Researcher: The target is a DUF4440 domain-containing protein from Bacillaceae.

Target sequence: MDEQLQVKETILQLERSLLEDDTRLSTDAVGNLLTEDFLEHGSSGQSFSKVDIVTNGLDSVDLNIRDFDVRILSEDTVLATFRTCDAASGREQLRSSIWRYQPGGWRMLFHQGTPAE

Starting minibinder: SLLAADDNAGETIEEAFRRFLQLLRRLIAKLVAAIRNGSSRAEVLLRARHVVQYIKEYIERMRKRLQ

The two are predicted to dock like this:
């Protein structure tokens, strides 16, 4: 049974899509990937709601994902953990996301980034 | 960041501008490629909209930072 592997690949593709300009620079595309009660704890200590994200827009980025893994928490909830590296600066962040399965697919419920040492 | 607008919160103004120029150049290259490749009018307009949106976002963030 490869449920873990299938979920891992599905969530990894969604995390990668959130790094692409076609998604990040489209308010509708970003909004469709977030739950209505989405929350992010940013690396500066500030929090962001879905309204904040779609109102402010997202920066264009050039990030690579490493050490990607998932833990199935329940039938409709997955924890993703990974590291990103900024291609320009070399800066790394440790990241966690919680994804919820809803009608229409997976949506991100929570994200946190922590500067890596 | 995937979604965090503040991944770069420790940047100096010069570092932020240099990062902006690098990413803007990348967006412009995608627009130029779409034109050279004969992409649809919709595709070319989308790439142009990405360039404009990114400039707008940068200006607004810098306005807030310089207040």
């Amino acid at each position: 049974m490869d449920e873990q592997l299938q979920v891992k690949e599905t969530i990894l593709q969604l995390e990668r899509s959130l790094l692409e300009d076609d998604t990040r620079l489209s308010t509708d595309a970003v909004g469709n990937l977030l739950t209505e009660d989405f929350l992010e704890h940013g690396s500066s200590g500030q929090s962001f709601s879905k309204v904040d994200i779609v109102t402010n827009g997202l920066d264009s980025v050039d990030l690579n994902i490493r050490d990607f893994d998932v833990r199935i928490l329940s039938e409709d909830t997955v924890l993703a953990t990974f590291r990103t590296c900024d291609a320009a600066s070399g800066r790394e962040q440790l990241r966690s996301s919680i994804w919820r399965y809803q009608p229409g697919g997976w949506r991100m419920l929570f994200h946190q980034g922590t500067p890596a040492e | 960041s995937l979604l965090a607008a503040d991944d770069n919160a420790g940047e100096t103004i010069e570092e932020a501008f240099r990062r902006f120029l690098q990413l803007l150049r990348r967006l412009i290259a995608k627009l130029v490629a779409a034109i050279r490749n004969g992409s649809s009018r919709a595709e070319v307009l989308l790439r142009a909209r990405h360039v404009v949106q990114y400039i707008k976002e940068y200006i607004e963030r810098m306005r807030k930072r310089l207040q």

All structures and binding effects here are computed predictions, so experiments might show something different.

Predict how the binder edit H50→Q, in helix 3, affects complex formation.

Modeller: The starting design has no reliable pose, so H50's partners are unknown. Complex formation is predicted to be about the same, and the pose stays uncertain. The start remains the reference, our best design so far.

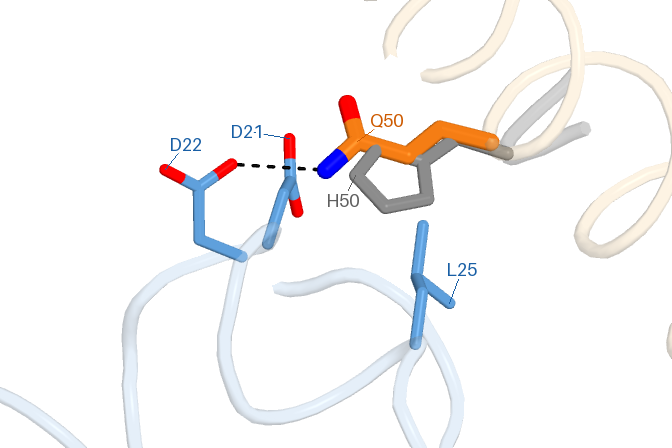
H50→Q with target D21, D22 and L25, showing the old side chain in gray, the new in orange and target residues in blue. The close-ups each come from a single predicted structure, whose polar contacts are dashed; the text follows the consensus of the predictions, so the two can differ.

Researcher: Would you expect L2→H + R19→P, in the opening loop and helix 2, to help engagement?

Modeller: No, they should hinder it. Neither design can be placed reliably, so contacts offer no explanation, though proline may disrupt helix 2.

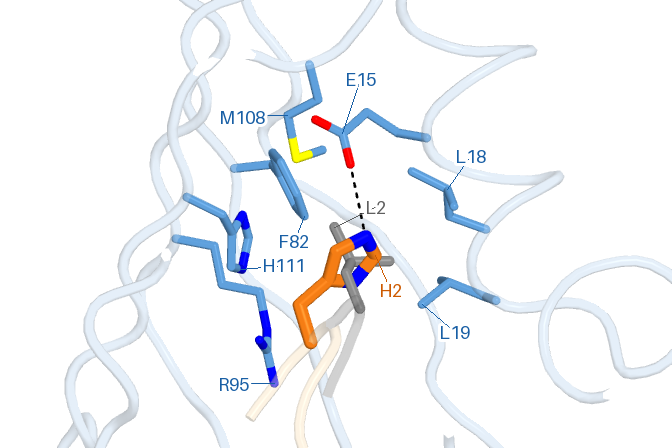
L2→H with target L19, R95 and H111.

Researcher: Would N8→H + E57→N, in helices 1 and 3, be a step backward?

Modeller: No, a predicted step forward, and the new reference. A defined pose emerges: H8 hydrogen-bonds to target R91, while N57 rests against target G57 and bonds to the backbone of L58. Removing a negative charge near target D59 may help, but the edits' effects cannot be separated.

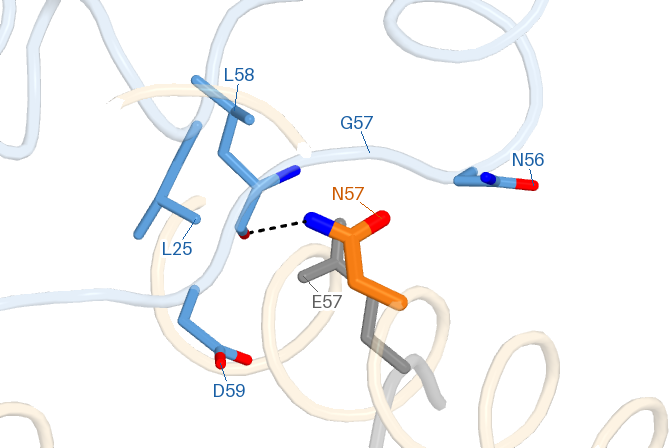
E57→N with target G57, L58 and D59.

Researcher: Predict the outcome of D7→N + L27→S. In helix 1, D7 hydrogen-bonds to target Q93 and forms a salt bridge with R95; in helix 2, L27 touches target L25 and S60.

Modeller: Complex formation is predicted to be disfavoured. N7 makes only a hydrogen bond to target R95, and S27 has no lasting partner. Lost charge pairing and hydrophobic packing probably outweigh contacts gained elsewhere.

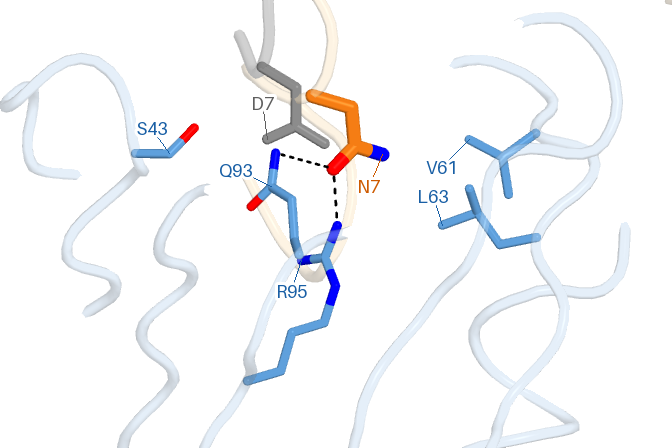
D7→N with target Q93 and R95.

Researcher: Should R26→E + L46→G help engagement? R26, in helix 2, hydrogen-bonds to target S60 and the V61 backbone; L46, in helix 3, grazes target D22.

Modeller: No, they should hinder it severely, and the pose becomes unreliable. Glutamate may repel target D21 and D62, while glycine may loosen the helix.

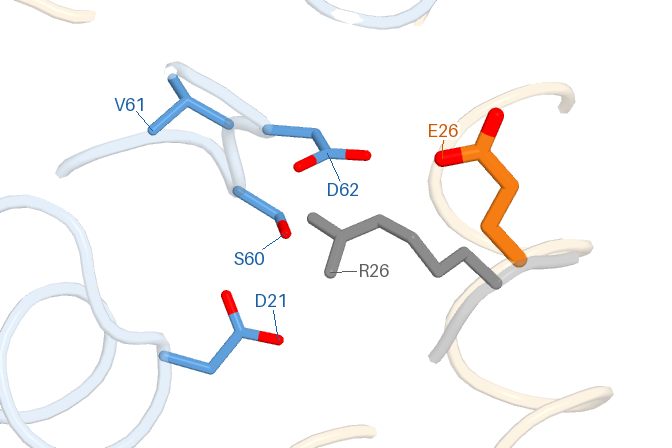
R26→E with target D21, S60, V61 and D62.

Researcher: Would R61→N set the binder back? This helix 3 arginine pairs with target D59 and bonds to the G57 backbone.

Modeller: No, the prediction is more like standing still. N61 hydrogen-bonds to the backbone of target N56, which may compensate along with new contacts from the binder's opening loop. The reference keeps R61.

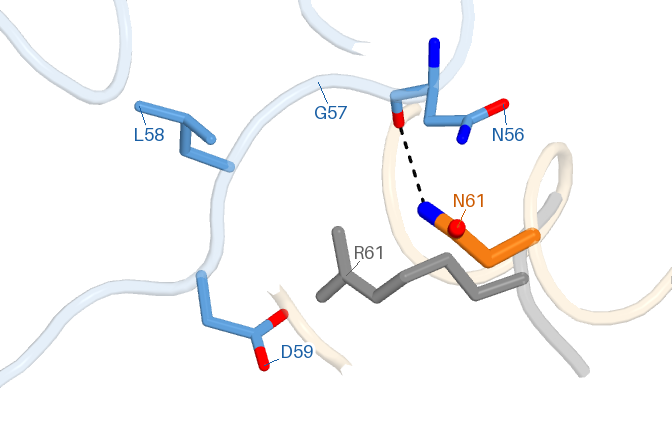
R61→N with target N56, G57 and D59.

Researcher: Predict the effect of H50→L + Y54→T in helix 3. H50 touches target D21, D22 and L25, hydrogen-bonding to D22; Y54 lies against target L25, D59 and S60.

Modeller: The complex is predicted to be less favoured. L50 retains only target L25, and T54 makes no steady contact. Losing the hydrogen bond, the broad aromatic surface or both could explain it.

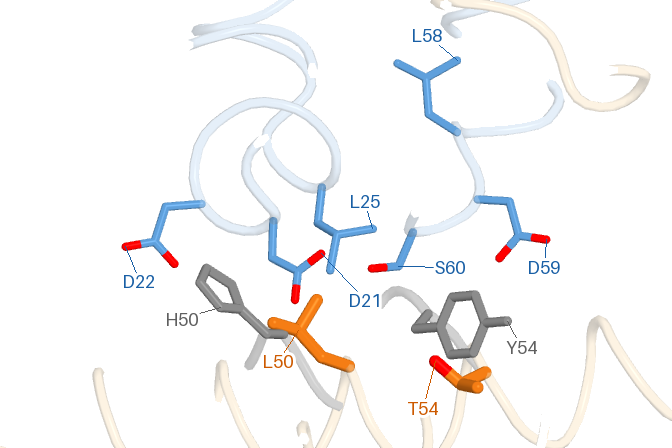
H50→L + Y54→T with target D21, D22, L25, D59 and S60.

Researcher: Would L2→P + K64→N help? L2 touches target L19, R95 and H111, and its backbone bonds to R24; K64, in helix 3, hydrogen-bonds to target N56.

Modeller: No, modelled engagement seems unaffected, so neither is kept. P2 preserves most of those contacts and adds target L63, while N64 only brushes N56. Proline apparently serves as a nonpolar substitute in this loop.

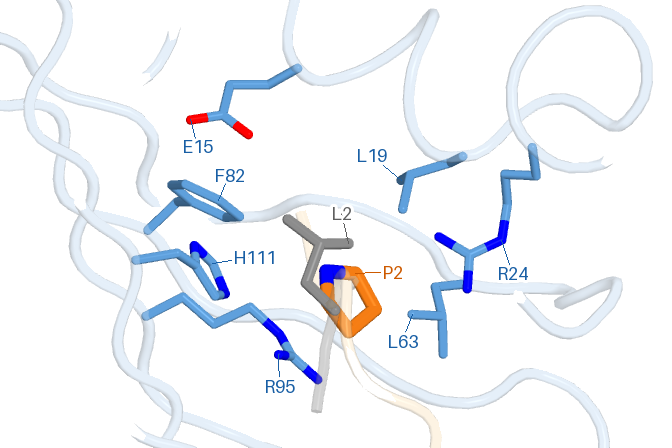
L2→P with target L19, R24, L63 and R95.

Researcher: Would A4→V be a step backward? In helix 1, A4 touches target F48, and its backbone bonds to target E40.

Modeller: No, predicted binding holds level, and A4 stays. V4 still meets target F48. The E40 bond and binder D7's salt bridge disappear, so contacts don't readily explain the tolerance.

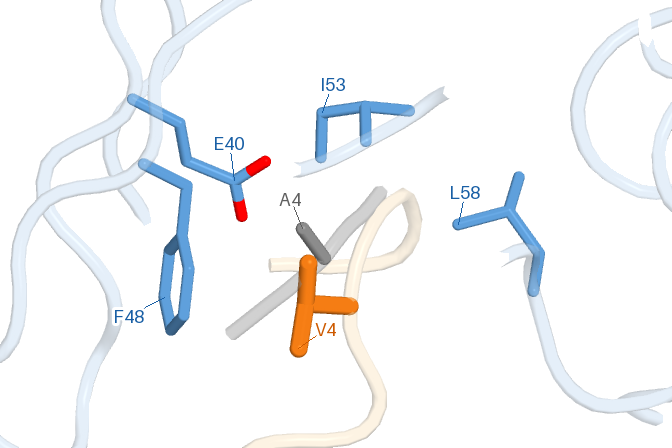
A4→V with target E40 and F48.

Researcher: Predict what H50→K + Q53→M does. H50 bonds to target D22, and both helix 3 residues lean on target L25.

Modeller: Complex formation is predicted to be strongly disfavoured, with no dependable pose. Lysine might fit poorly despite the nearby acids, but methionine could also be responsible.

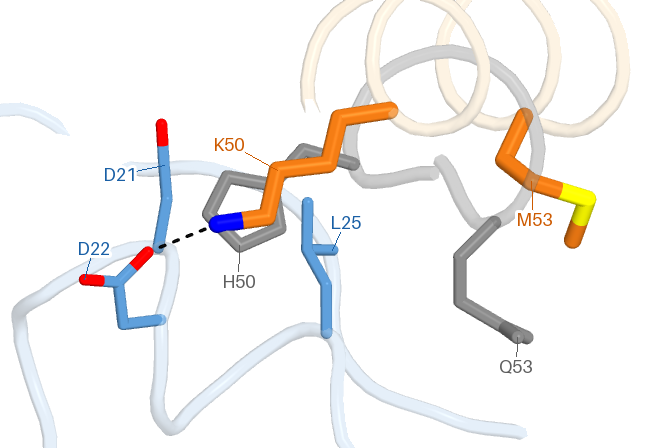
H50→K + Q53→M with target D21, D22 and L25.

Researcher: Would you expect A4→W to help, replacing that alanine beside target E40 and F48?

Modeller: No, engagement should be about the same, so the reference stands. W4 instead lies against target L18 and H111, suggesting that this end of the binder rearranges to accommodate bulk.

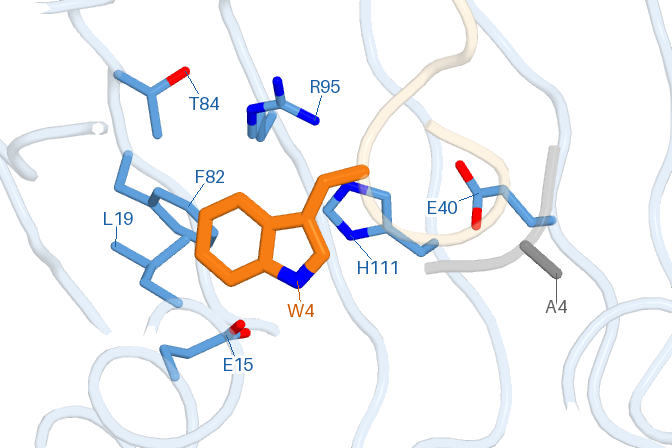
A4→W, with the old binder laid onto the new pose, near target L19, E40 and H111.

Researcher: Would A5→M be a setback? A5, in helix 1, has no regular target partner.

Modeller: No, computed binding hardly moves, and A5 stays. M5 skims target G57 and L58, probably too lightly to matter.

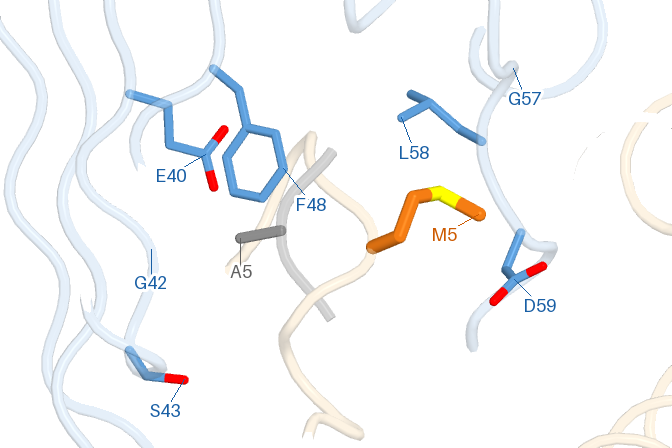
A5→M with target G57 and L58.

Researcher: Predict the outcome of L3→N + E60→K. Loop residue L3 nestles among target L18, F38, I53 and L58, its backbone bonding to E40; E60, in helix 3, just reaches target T55.

Modeller: Complex formation is predicted to be strongly favoured, making this variant the reference. N3 only grazes target E40, L58 and D59, while K60 bonds to the target's T55 backbone and touches N56. Lysine can donate a hydrogen bond that glutamate cannot, and releasing L3 may let the loop resettle. This variant alone cannot apportion the gain.

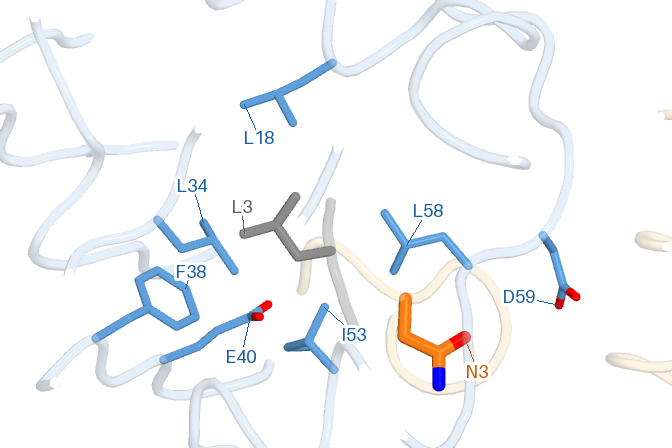
L3→N with target L18, F38, E40, I53 and L58.

Researcher: Should D7→Q improve engagement? D7 now pairs with target R95, touches Q93 and bonds through its backbone to R91.

Modeller: No, it should hinder engagement greatly. Q7 keeps only target Q93, and the binder's opening loop shifts its contacts. Both variants with a neutral amide here fare worse, suggesting that the negative charge matters.

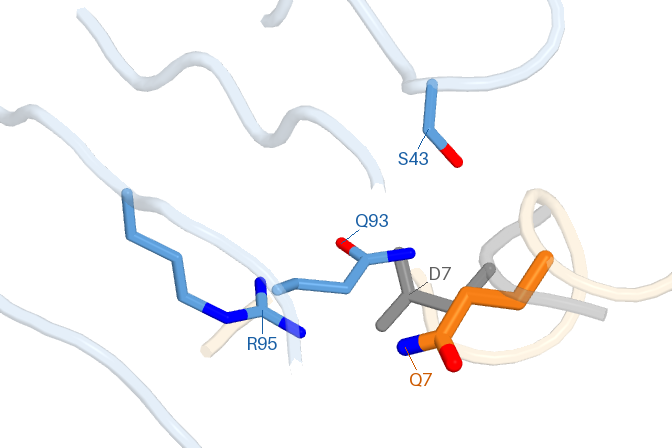
D7→Q with target S43, Q93 and R95.

Researcher: Would H50→N be a step backward? H50 still sits against target D21, D22 and L25, hydrogen-bonded to D22.

Modeller: No, it is a predicted step forward and becomes the reference. N50 retains the D22 bond and touches D21 and L25. Binder R26 gains a salt bridge to target D21, and binder L46 settles against D22. A compact polar side chain may let its neighbours approach more closely.

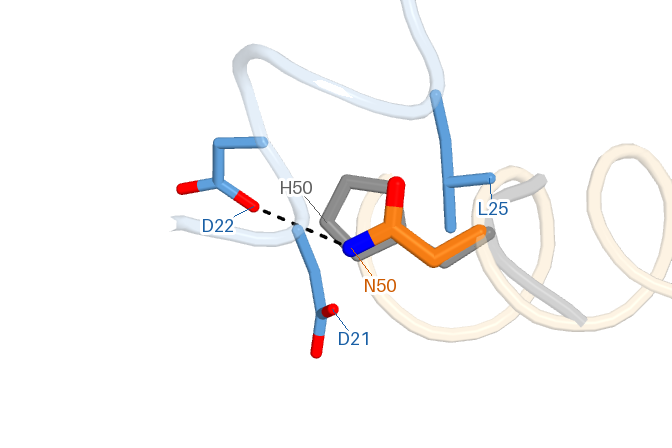
H50→N with target D21, D22 and L25.

Researcher: Predict how S1→K affects the complex. At the binder's tip, S1 hydrogen-bonds to target E40 and, through its backbone, to R95.

Modeller: Formation is predicted to be disfavoured, so S1 stays. Yet K1 forms a salt bridge with target E15 and touches L19, F82, R95 and H111. Binder L23 loses target V61, so accommodating lysine may compromise the fit elsewhere.

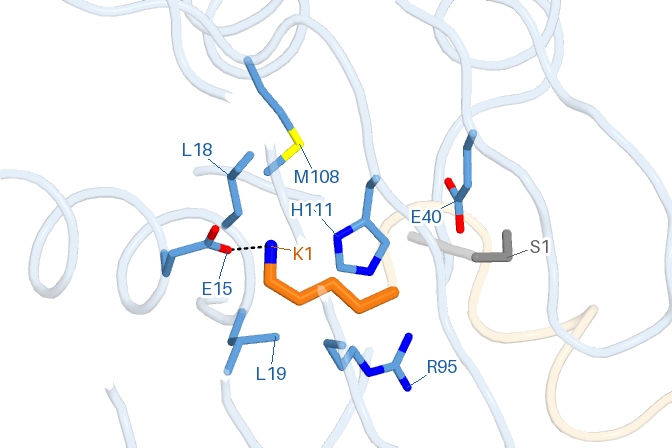
S1→K with target E15, L19, E40, R95 and H111.

Researcher: Would you expect N3→L to help? N3 currently has only glancing contact with target R24, G57, L58 and D59.

Modeller: No, it should hinder engagement, so N3 stays. L3 tucks among target L18, L34, F38, I53 and L58, but binder L2 loses F38 and L58. The leucines may compete for the same hydrophobic patch.

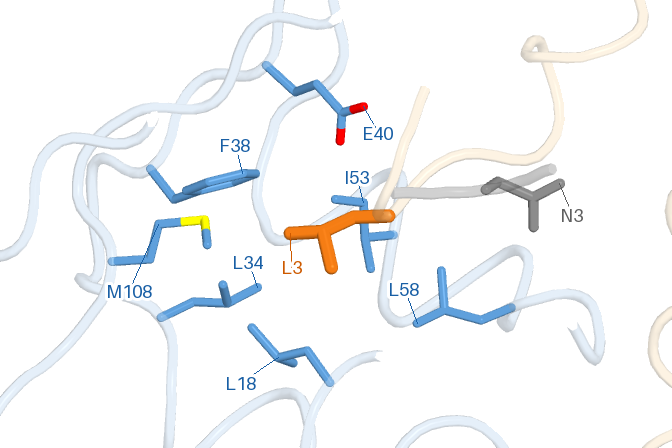
N3→L with target L18, L34, F38, I53 and L58.

Researcher: Which variant is best overall?

Modeller: The one carrying L3→N + N8→H + H50→N + E57→N + E60→K. It has a confidently modelled interface and is predicted to bind far better than the start.

Final sequence: SLNAADDHAGETIEEAFRRFLQLLRRLIAKLVAAIRNGSSRAEVLLRARNVVQYIKNYIKRMRKRLQ

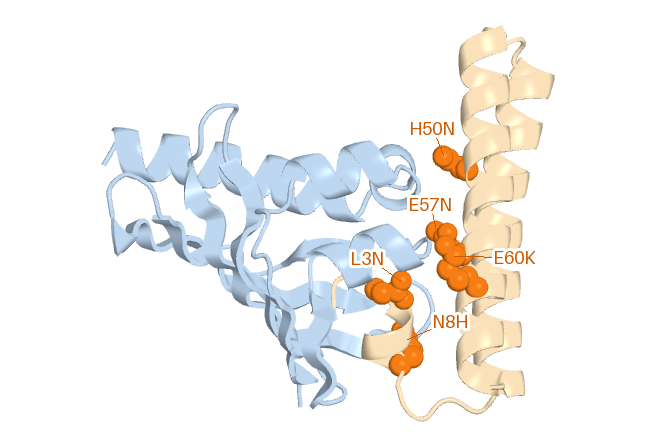
The final complex, with the target pale blue, the binder pale orange and side chains that differ from the start as orange spheres.

Researcher: What does this target want from a binder?

Modeller: At the binder's tip, the predictions favour a small serine at position 1 beside target E40, a nonpolar residue at 2 against target F38, L58 and M108, and asparagine over leucine at 3. In helix 1, D6 bonds to target S43 and S44, and position 7 prefers aspartate facing target R95. Positions 4 and 5 tolerate larger side chains without predicted gain.

Along helices 2 and 3, the modelled interface sets positive R26, K30 and R47 against the target's acidic D21, D22 and D62, while binder L23, L27 and Y54 supply packing. Asparagine is favoured at 50, hydrogen-bonded to target D22. Binder N57 and K60 bond to the target's backbone at L58 and T55, though neither edit appears alone.

The predictions argue against neutralising position 7, or placing lysine at 1 or leucine at 3 merely to add contacts. Less certainly, since the evidence comes from paired edits, they discourage an acid at 26, small replacements at 27 and 54, leucine or lysine at 50, and proline or glycine within the helices.